Student: The target is the sulfurtransferase complex subunit TusB.

Target sequence: MSSFDTLHILNKSPEHPRAAQCLDLLSEGDALLLTENGVLLLSAGSLPAIGKVFALSPDVSARGVGNMVGNATLVGFGDMVSLSLQARRVISW

Starting minibinder: HETVKLKKETRLSVDVDGETYFFNAFLTEEGNVVAFLTSDEYEFGATLLLVKGEPDPYIFPIDDDEDYEKWEKVMKKIEKKARKFLKENQ

The predicted pose of the binder on its target:
Amino acid sequence: MSSFDTLHILNKSPEHPRAAQCLDLLSEGDALLLTENGVLLLSAGSLPAIGKVFALSPDVSARGVGNMVGNATLVGFGDMVSLSLQARRVISW
Amino acid sequence: HETVKLKKETRLSVDVDGETYFFNAFLTEEGNVVAFLTSDEYEFGATLLLVKGEPDPYIFPIDDDEDYEKWEKVMKKIEKKARKFLKENQ
């Protein structure tokens, strides 16, 4: 049994149209992984209530949002690989 | 604590139609390769997986049908470099 249906990898900042598209598609049973500028969603205060939210720790540190993690789980690159392998499908935004 | 152990990681690039696309590639201790094209400079994102024991890669693009031909060129070149990365490090 896979851990979740879809892993959404979002690297776009909250203002980017792809970020809104990503959040609109996020469904129960999915996971959201924030990478690069996507981790800025943490500071926007609009994390989705649906699904498991992860944020790539090096990107969080690089952008100074570590104190805004909230309910998101910080993960490393090894976890990013593991999540990709565990999902039934991956969507890269 | 419990992360997948990485044997090696690197940043690579491919050139397509005069543009350079950078991606991160990770080799796991188990022999899998994951490549992420994740820069927000690009209108598409992509993940490529080379799974040990499986001959075909898994490729997960966001559909961008305006640039489908370019997307295929980029991902084919990424696969080639990912396989070279795997071969050179095992």

Tutor: All structures and binding outcomes here are computed predictions, not laboratory measurements.

Student: What comes of giving the binder aspartate in place of Ser39 and tyrosine in place of Leu49?

Tutor: Predicted binding is reduced, so the start remains the baseline. There, Ser39 makes a backbone hydrogen bond with target Asn11, and Leu49 rests against target Leu85. The variant cannot be placed reliably, leaving the cause open.

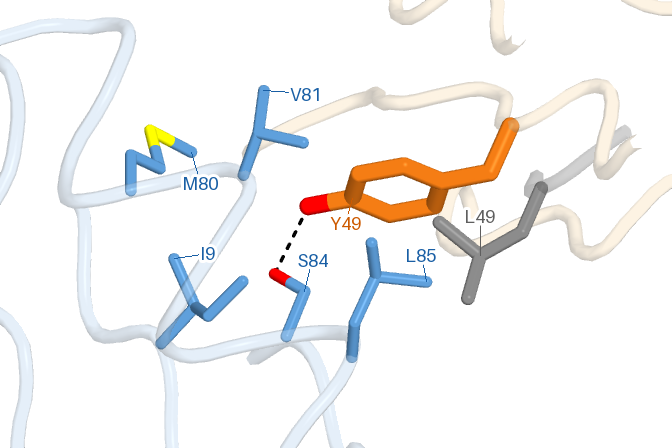
Tyrosine in place of Leu49 near target Ser84 and Leu85, with the old side chain gray, the new orange and target residues blue. Dashes in these pictures mark polar contacts in a single prediction; the text goes by what most predictions agree on, which may be fewer bonds.

Student: And methionine in place of Asn32, with isoleucine in place of Phe36?

Tutor: That pair is expected to hurt. Phe36, on the binder's third strand, lies against target Ile9, Met80 and Val81, while Asn32 only grazes target Leu85. Losing the ring may matter, but the new pose is too uncertain to tell.

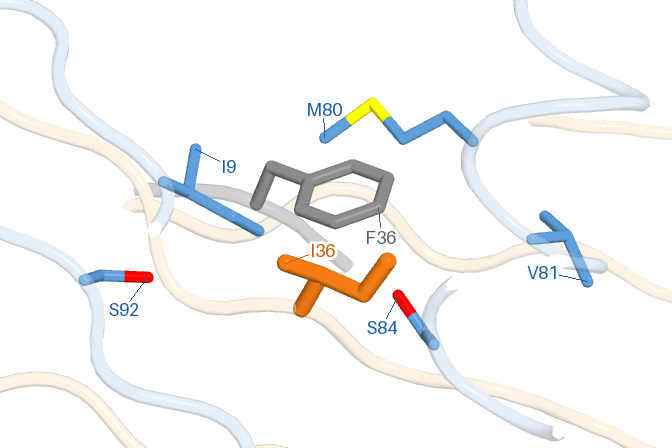
Isoleucine in place of Phe36, near target Ile9, Met80 and Val81.

Student: What about glutamate in place of Phe60?

Tutor: Predicted binding is greatly improved, and this becomes the baseline. Either side chain at this loop position contacts target Arg89 and Val90, but an acid probably suits the positively charged arginine better. Binder Thr3 and Val4 also gain contacts along a target helix.

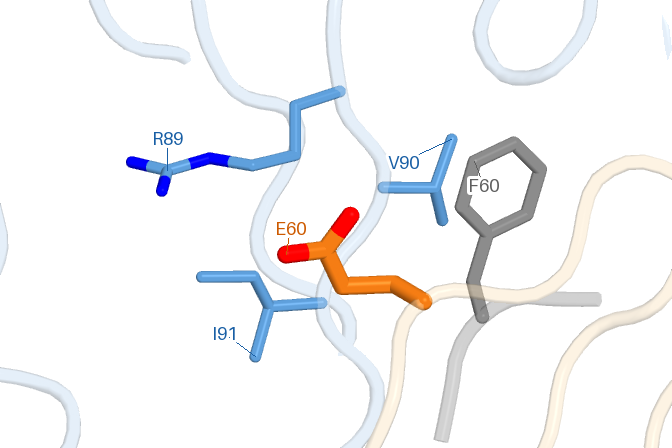
Glutamate in place of Phe60, beside target Arg89 and Val90.

Student: Isoleucine in place of Leu49?

Tutor: It is expected to enhance affinity and is kept. This fourth-strand residue shifts its packing from target Leu85 to Ser84, and binder Glu60 trades packing against target Arg89 for a hydrogen bond to Ser92. Isoleucine branches close to the backbone, which may suit the strand.

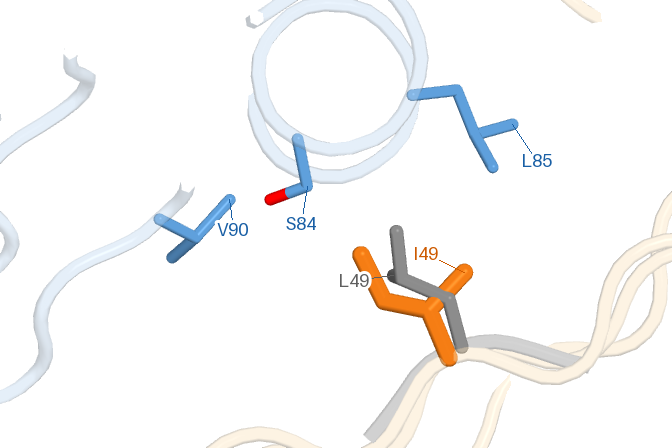
Isoleucine in place of Leu49, beside target Ser84 and Leu85.

Student: How about arginine in place of Tyr58 and lysine in place of Glu72?

Tutor: Predicted binding is essentially unchanged, so neither is kept. Tyr58 contacts target Arg89 and Val90, hydrogen bonding to the latter's backbone, whereas arginine just brushes target Leu85. A new salt bridge from binder Glu60 to target Arg89 may compensate. Binder position 72, in a helix, makes no lasting contact either way.

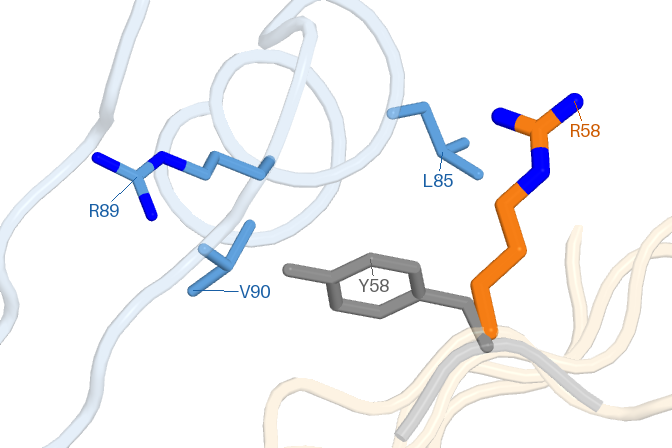
Arginine in place of Tyr58, near target Leu85, Arg89 and Val90.

Student: Methionine in place of Phe26?

Tutor: This is expected to be a much weaker binder. Both residues reach target Phe77 and Val81 from the second strand, but a flexible chain may fit less snugly than a flat ring. Binder Ser39 and Asp40 also lose contact with target Asn11.

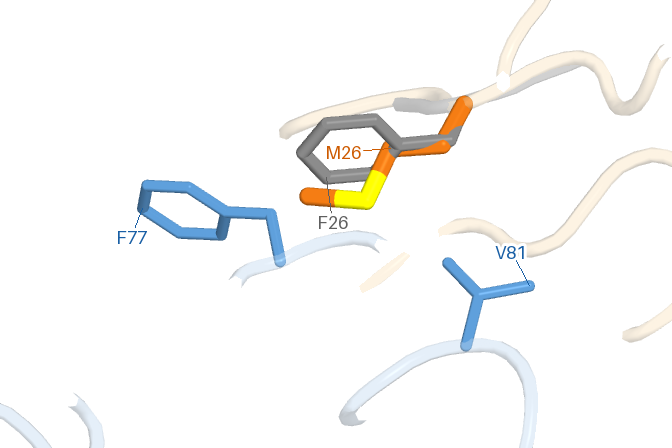
Methionine in place of Phe26, beside target Phe77 and Val81.

Student: What happens with alanine in place of Phe36 and histidine in place of Tyr58?

Tutor: Predicted binding is sharply reduced. Alanine gives up the packing against target Ile9, Met80, Val81 and Ser84, and histidine loses target Arg89 and Val90. Uncovering that largely hydrophobic patch is probably costly, though this round cannot divide the blame.

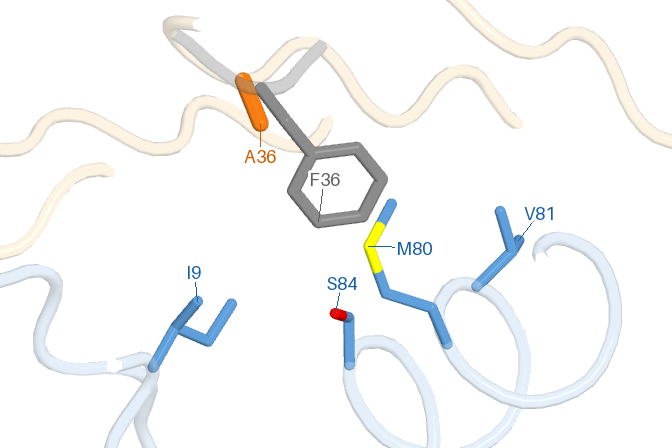
Alanine in place of Phe36, with target Ile9, Met80, Val81 and Ser84.

Student: And phenylalanine in place of Glu60?

Tutor: The reversal is expected to reduce affinity. The ring returns to target Arg89 and Val90, but cannot make glutamate's hydrogen bond to target Ser92, which supports a preference for a polar, acidic residue here.

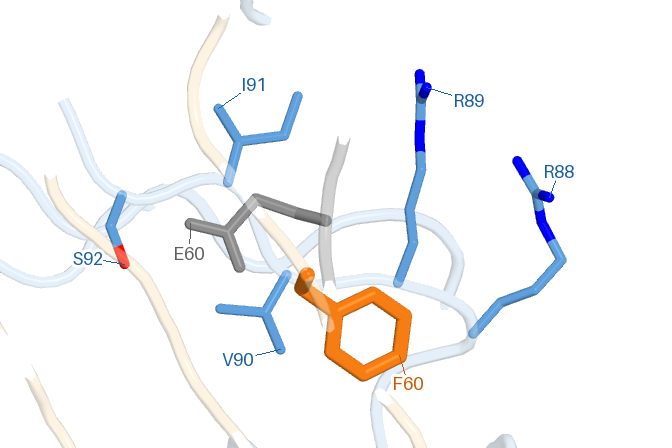
Phenylalanine in place of Glu60, near target Arg89, Val90 and Ser92.

Student: Tyrosine in place of Thr47, plus methionine in place of Glu60?

Tutor: Together they are expected to hurt badly. Both original residues hydrogen bond to target Ser92, and Thr47 also touches target Val90. Lost bonds or tyrosine's bulk could be responsible, but no dependable pose emerges.

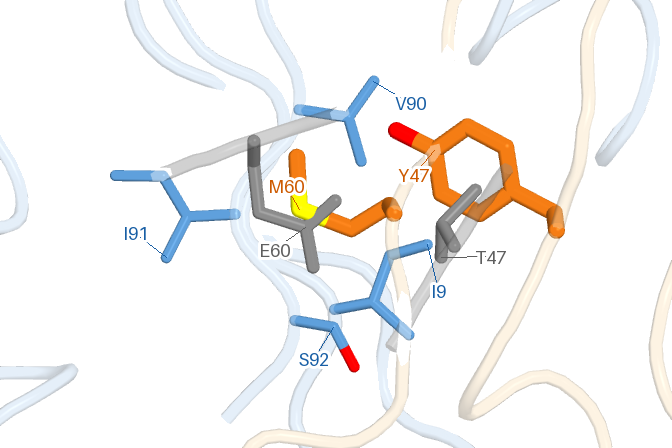
Tyrosine in place of Thr47 and methionine in place of Glu60, near target Val90 and Ser92.

Student: What about phenylalanine in place of both Leu37 and Glu60?

Tutor: Predicted binding is reduced. Binder position 37 loses its faint contact with target Asn11 and Glu36, and position 60 again exchanges its bond to target Ser92 for packing. That second change is unfavorable alone, so the first may matter little.

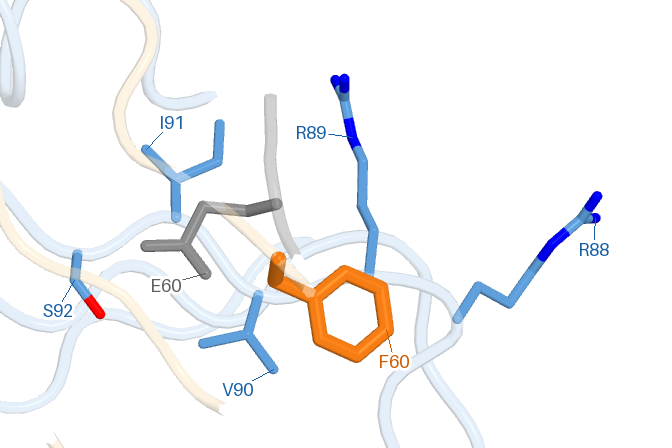
Phenylalanine in place of Glu60, alongside target Arg88 through Ser92.

Student: Lysine in place of Tyr58, with serine in place of Ile59?

Tutor: The pair is expected to help, and both join the baseline. Lysine hydrogen bonds to the backbone of target Ser84, Leu85 and Ala87, while its own backbone pairs with target Val90. Its positive tip plausibly suits the carbonyl oxygens exposed where the target helix ends. Serine only skims target Val90, where isoleucine had no stable contact, but its contribution is not isolated.

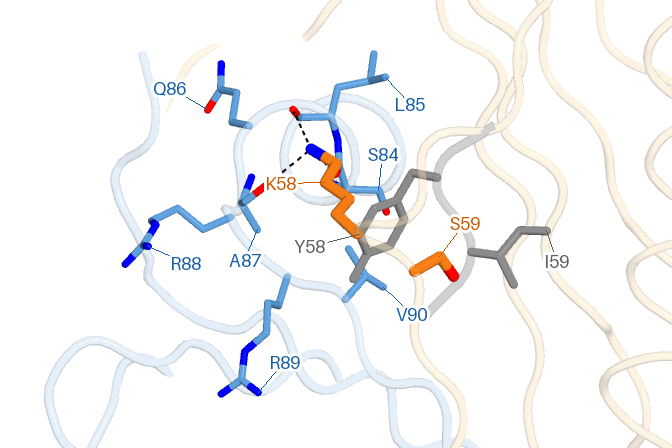
Lysine in place of Tyr58 and serine in place of Ile59 near target Ser84 through Val90, with the old binder laid onto the new pose.

Student: Isoleucine in place of Phe44?

Tutor: Predicted binding is about the same, and the baseline stays. The ring only grazes target Lys12 and Trp93, and isoleucine just Lys12, so this loop side chain seems to contribute little.

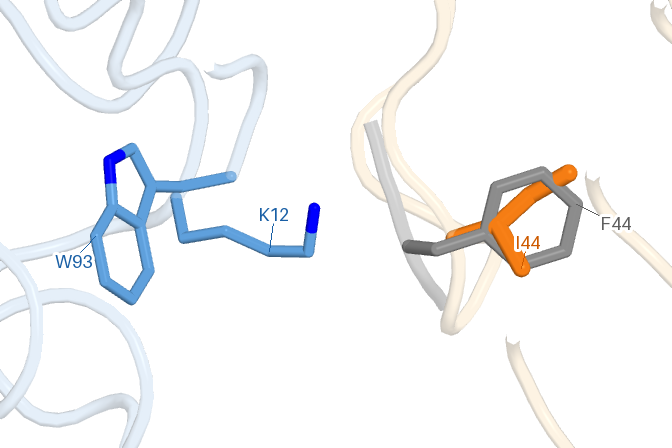
Isoleucine in place of Phe44, near target Lys12 and Trp93.

Student: How do leucine in place of Ile49 and glutamine in place of Asp64 fare?

Tutor: They are expected to make little difference and are not kept. Leucine touches target Leu85 as well as Ser84, while glutamine loses aspartate's salt bridge to target Arg18. The effects may offset each other, or isoleucine's earlier advantage may depend on its surroundings.

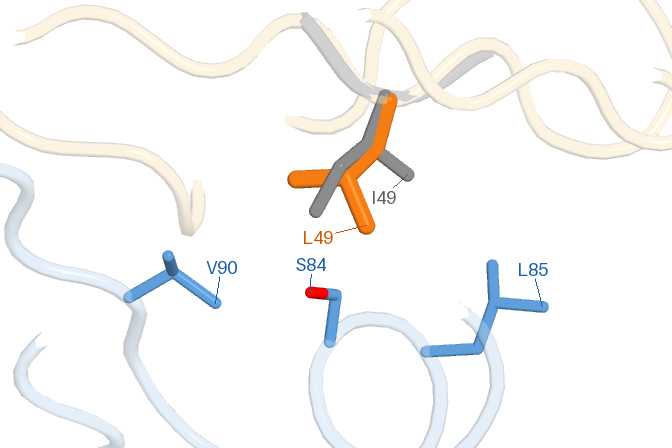
Leucine in place of Ile49, beside target Ser84 and Leu85.

Student: Lysine in place of Val34?

Tutor: That is expected to reduce affinity greatly. Val34, on the third strand, nestles against target Val81 and Leu85. Burying a charge there is probably costly, although the variant has no trustworthy pose to confirm it.

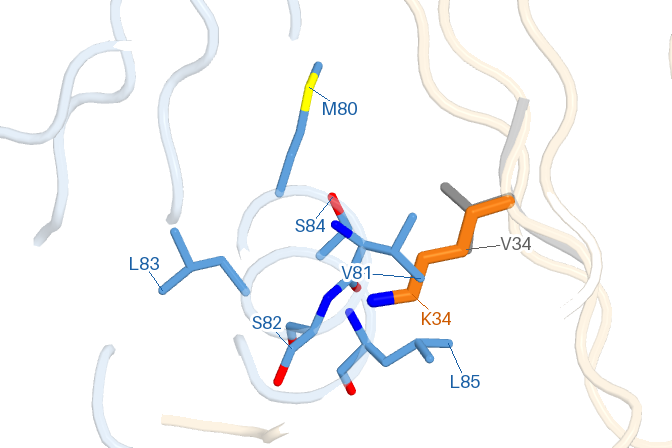
Lysine in place of Val34 near target Val81 and Leu85, with the variant laid onto the earlier design's pose.

Student: And leucine in place of Lys58?

Tutor: This is expected to be a weaker binder. Leucine only brushes target Val90 and cannot donate lysine's hydrogen bonds to the backbone of target Ser84, Leu85 and Ala87. That suggests the amino group itself matters.

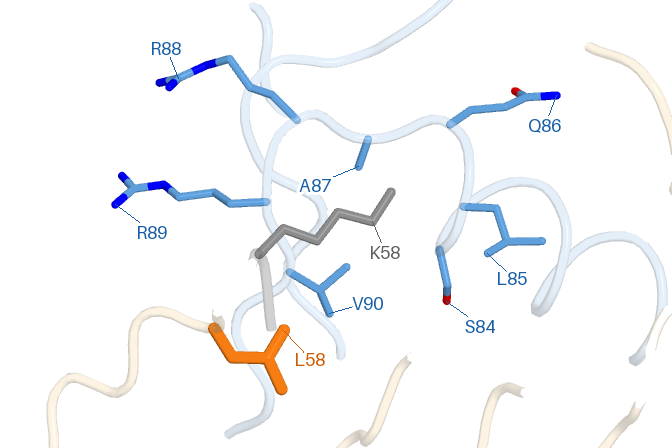
Leucine in place of Lys58, near target Ser84, Leu85, Ala87 and Val90.

Student: What about glycine in place of Ser39 and proline in place of Asp63?

Tutor: Predicted binding is improved, and both are carried forward. Glycine keeps the backbone hydrogen bond with target Asn11 and adds one with Glu36, perhaps through its greater backbone freedom. Proline settles against hydrophobic target Leu25 and Ile91, where aspartate had no lasting contact. Either change could supply the gain.

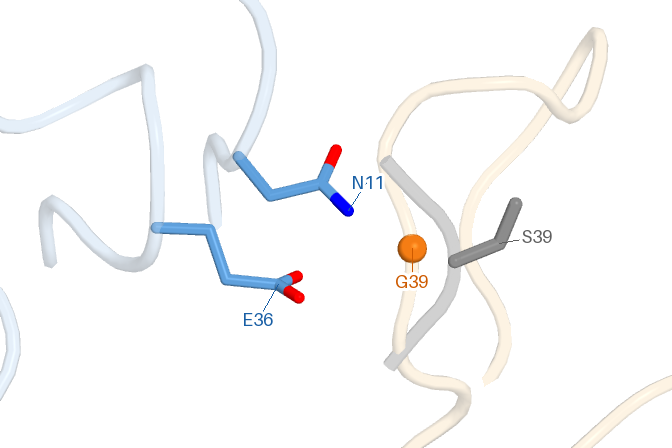
Glycine in place of Ser39, beside target Asn11 and Glu36.

Student: Lysine in place of Thr3, with phenylalanine in place of Tyr42?

Tutor: Predicted binding is roughly unchanged, so the baseline holds. Binder position 42 keeps its backbone bond with target Lys12 without the hydroxyl. Lysine loses threonine's hydrogen bonds to target Gly78 and Asp79, and the contacts do not explain why that costs so little.

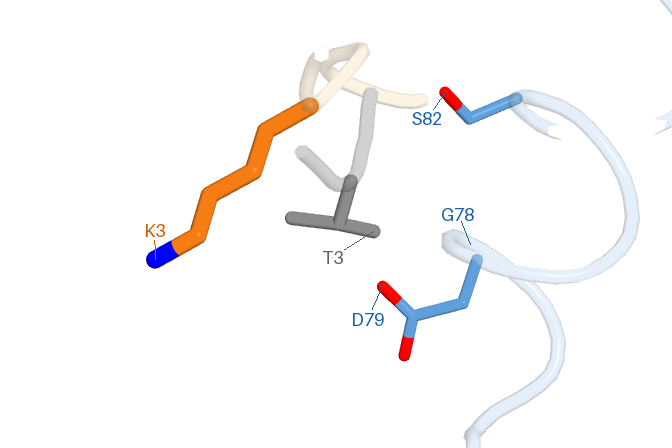
Lysine in place of Thr3, near target Gly78 and Asp79.

Student: Isoleucine in place of Thr47 and arginine in place of Ile62?

Tutor: These changes are expected to hurt. Isoleucine retains threonine's contact with target Val90 but drops its hydrogen bond to Ser92. Arginine, like Ile62, lies against target Arg18 and Trp93, but brings two positive charges together. Both effects may contribute.

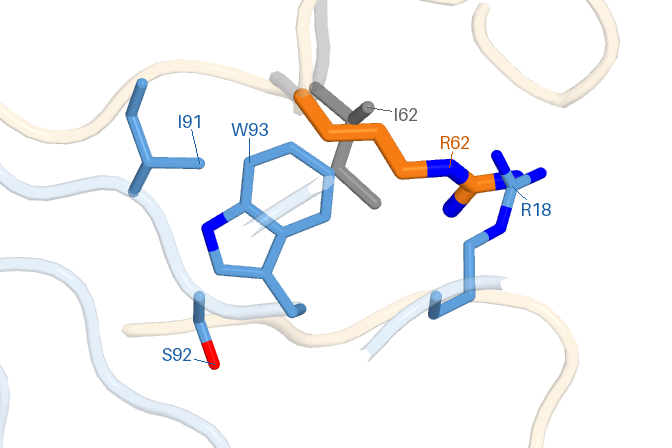
Arginine in place of Ile62, near target Arg18, Ile91 and Trp93.

Student: Which design comes out best overall?

Tutor: The one carrying Gly39, Ile49, Lys58, Ser59, Glu60 and Pro63. It has a confidently modelled interface and is expected to be a far stronger binder than the start.

Its sequence: HETVKLKKETRLSVDVDGETYFFNAFLTEEGNVVAFLTGDEYEFGATLILVKGEPDPKSEPIPDDEDYEKWEKVMKKIEKKARKFLKENQ

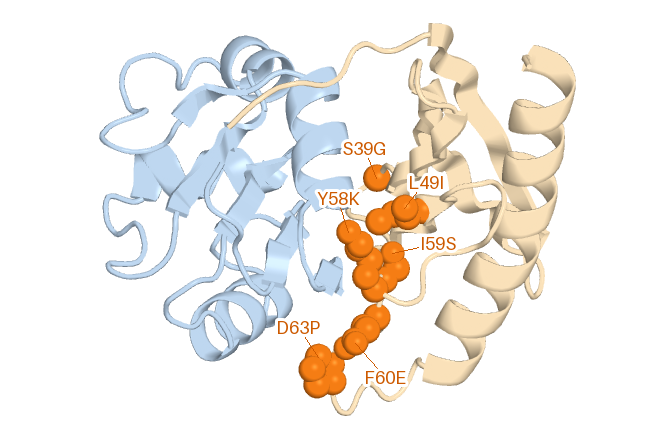
The whole final complex, with the target pale blue, the binder pale orange and side chains that differ from the start as orange spheres.

Student: So what does TusB want from a binder?

Tutor: The predictions favor a hydrophobic face over target Phe77, Met80, Val81 and Leu85, with phenylalanine at binder position 26 and probably 36, valine at 34, and isoleucine or leucine at 49. Around it, they favor polar partners: lysine at 58 for the target's helix end, glutamate at 60 near target Arg89, and probably threonine at 47 for target Ser92. Glycine at 39 and proline at 63 are favored as a pair.

They argue against giving up the rings at 26 and 36, placing lysine at 34, or using a hydrophobic residue at 58 or 60. With less certainty, they also disfavor a positive charge at 62, beside target Arg18.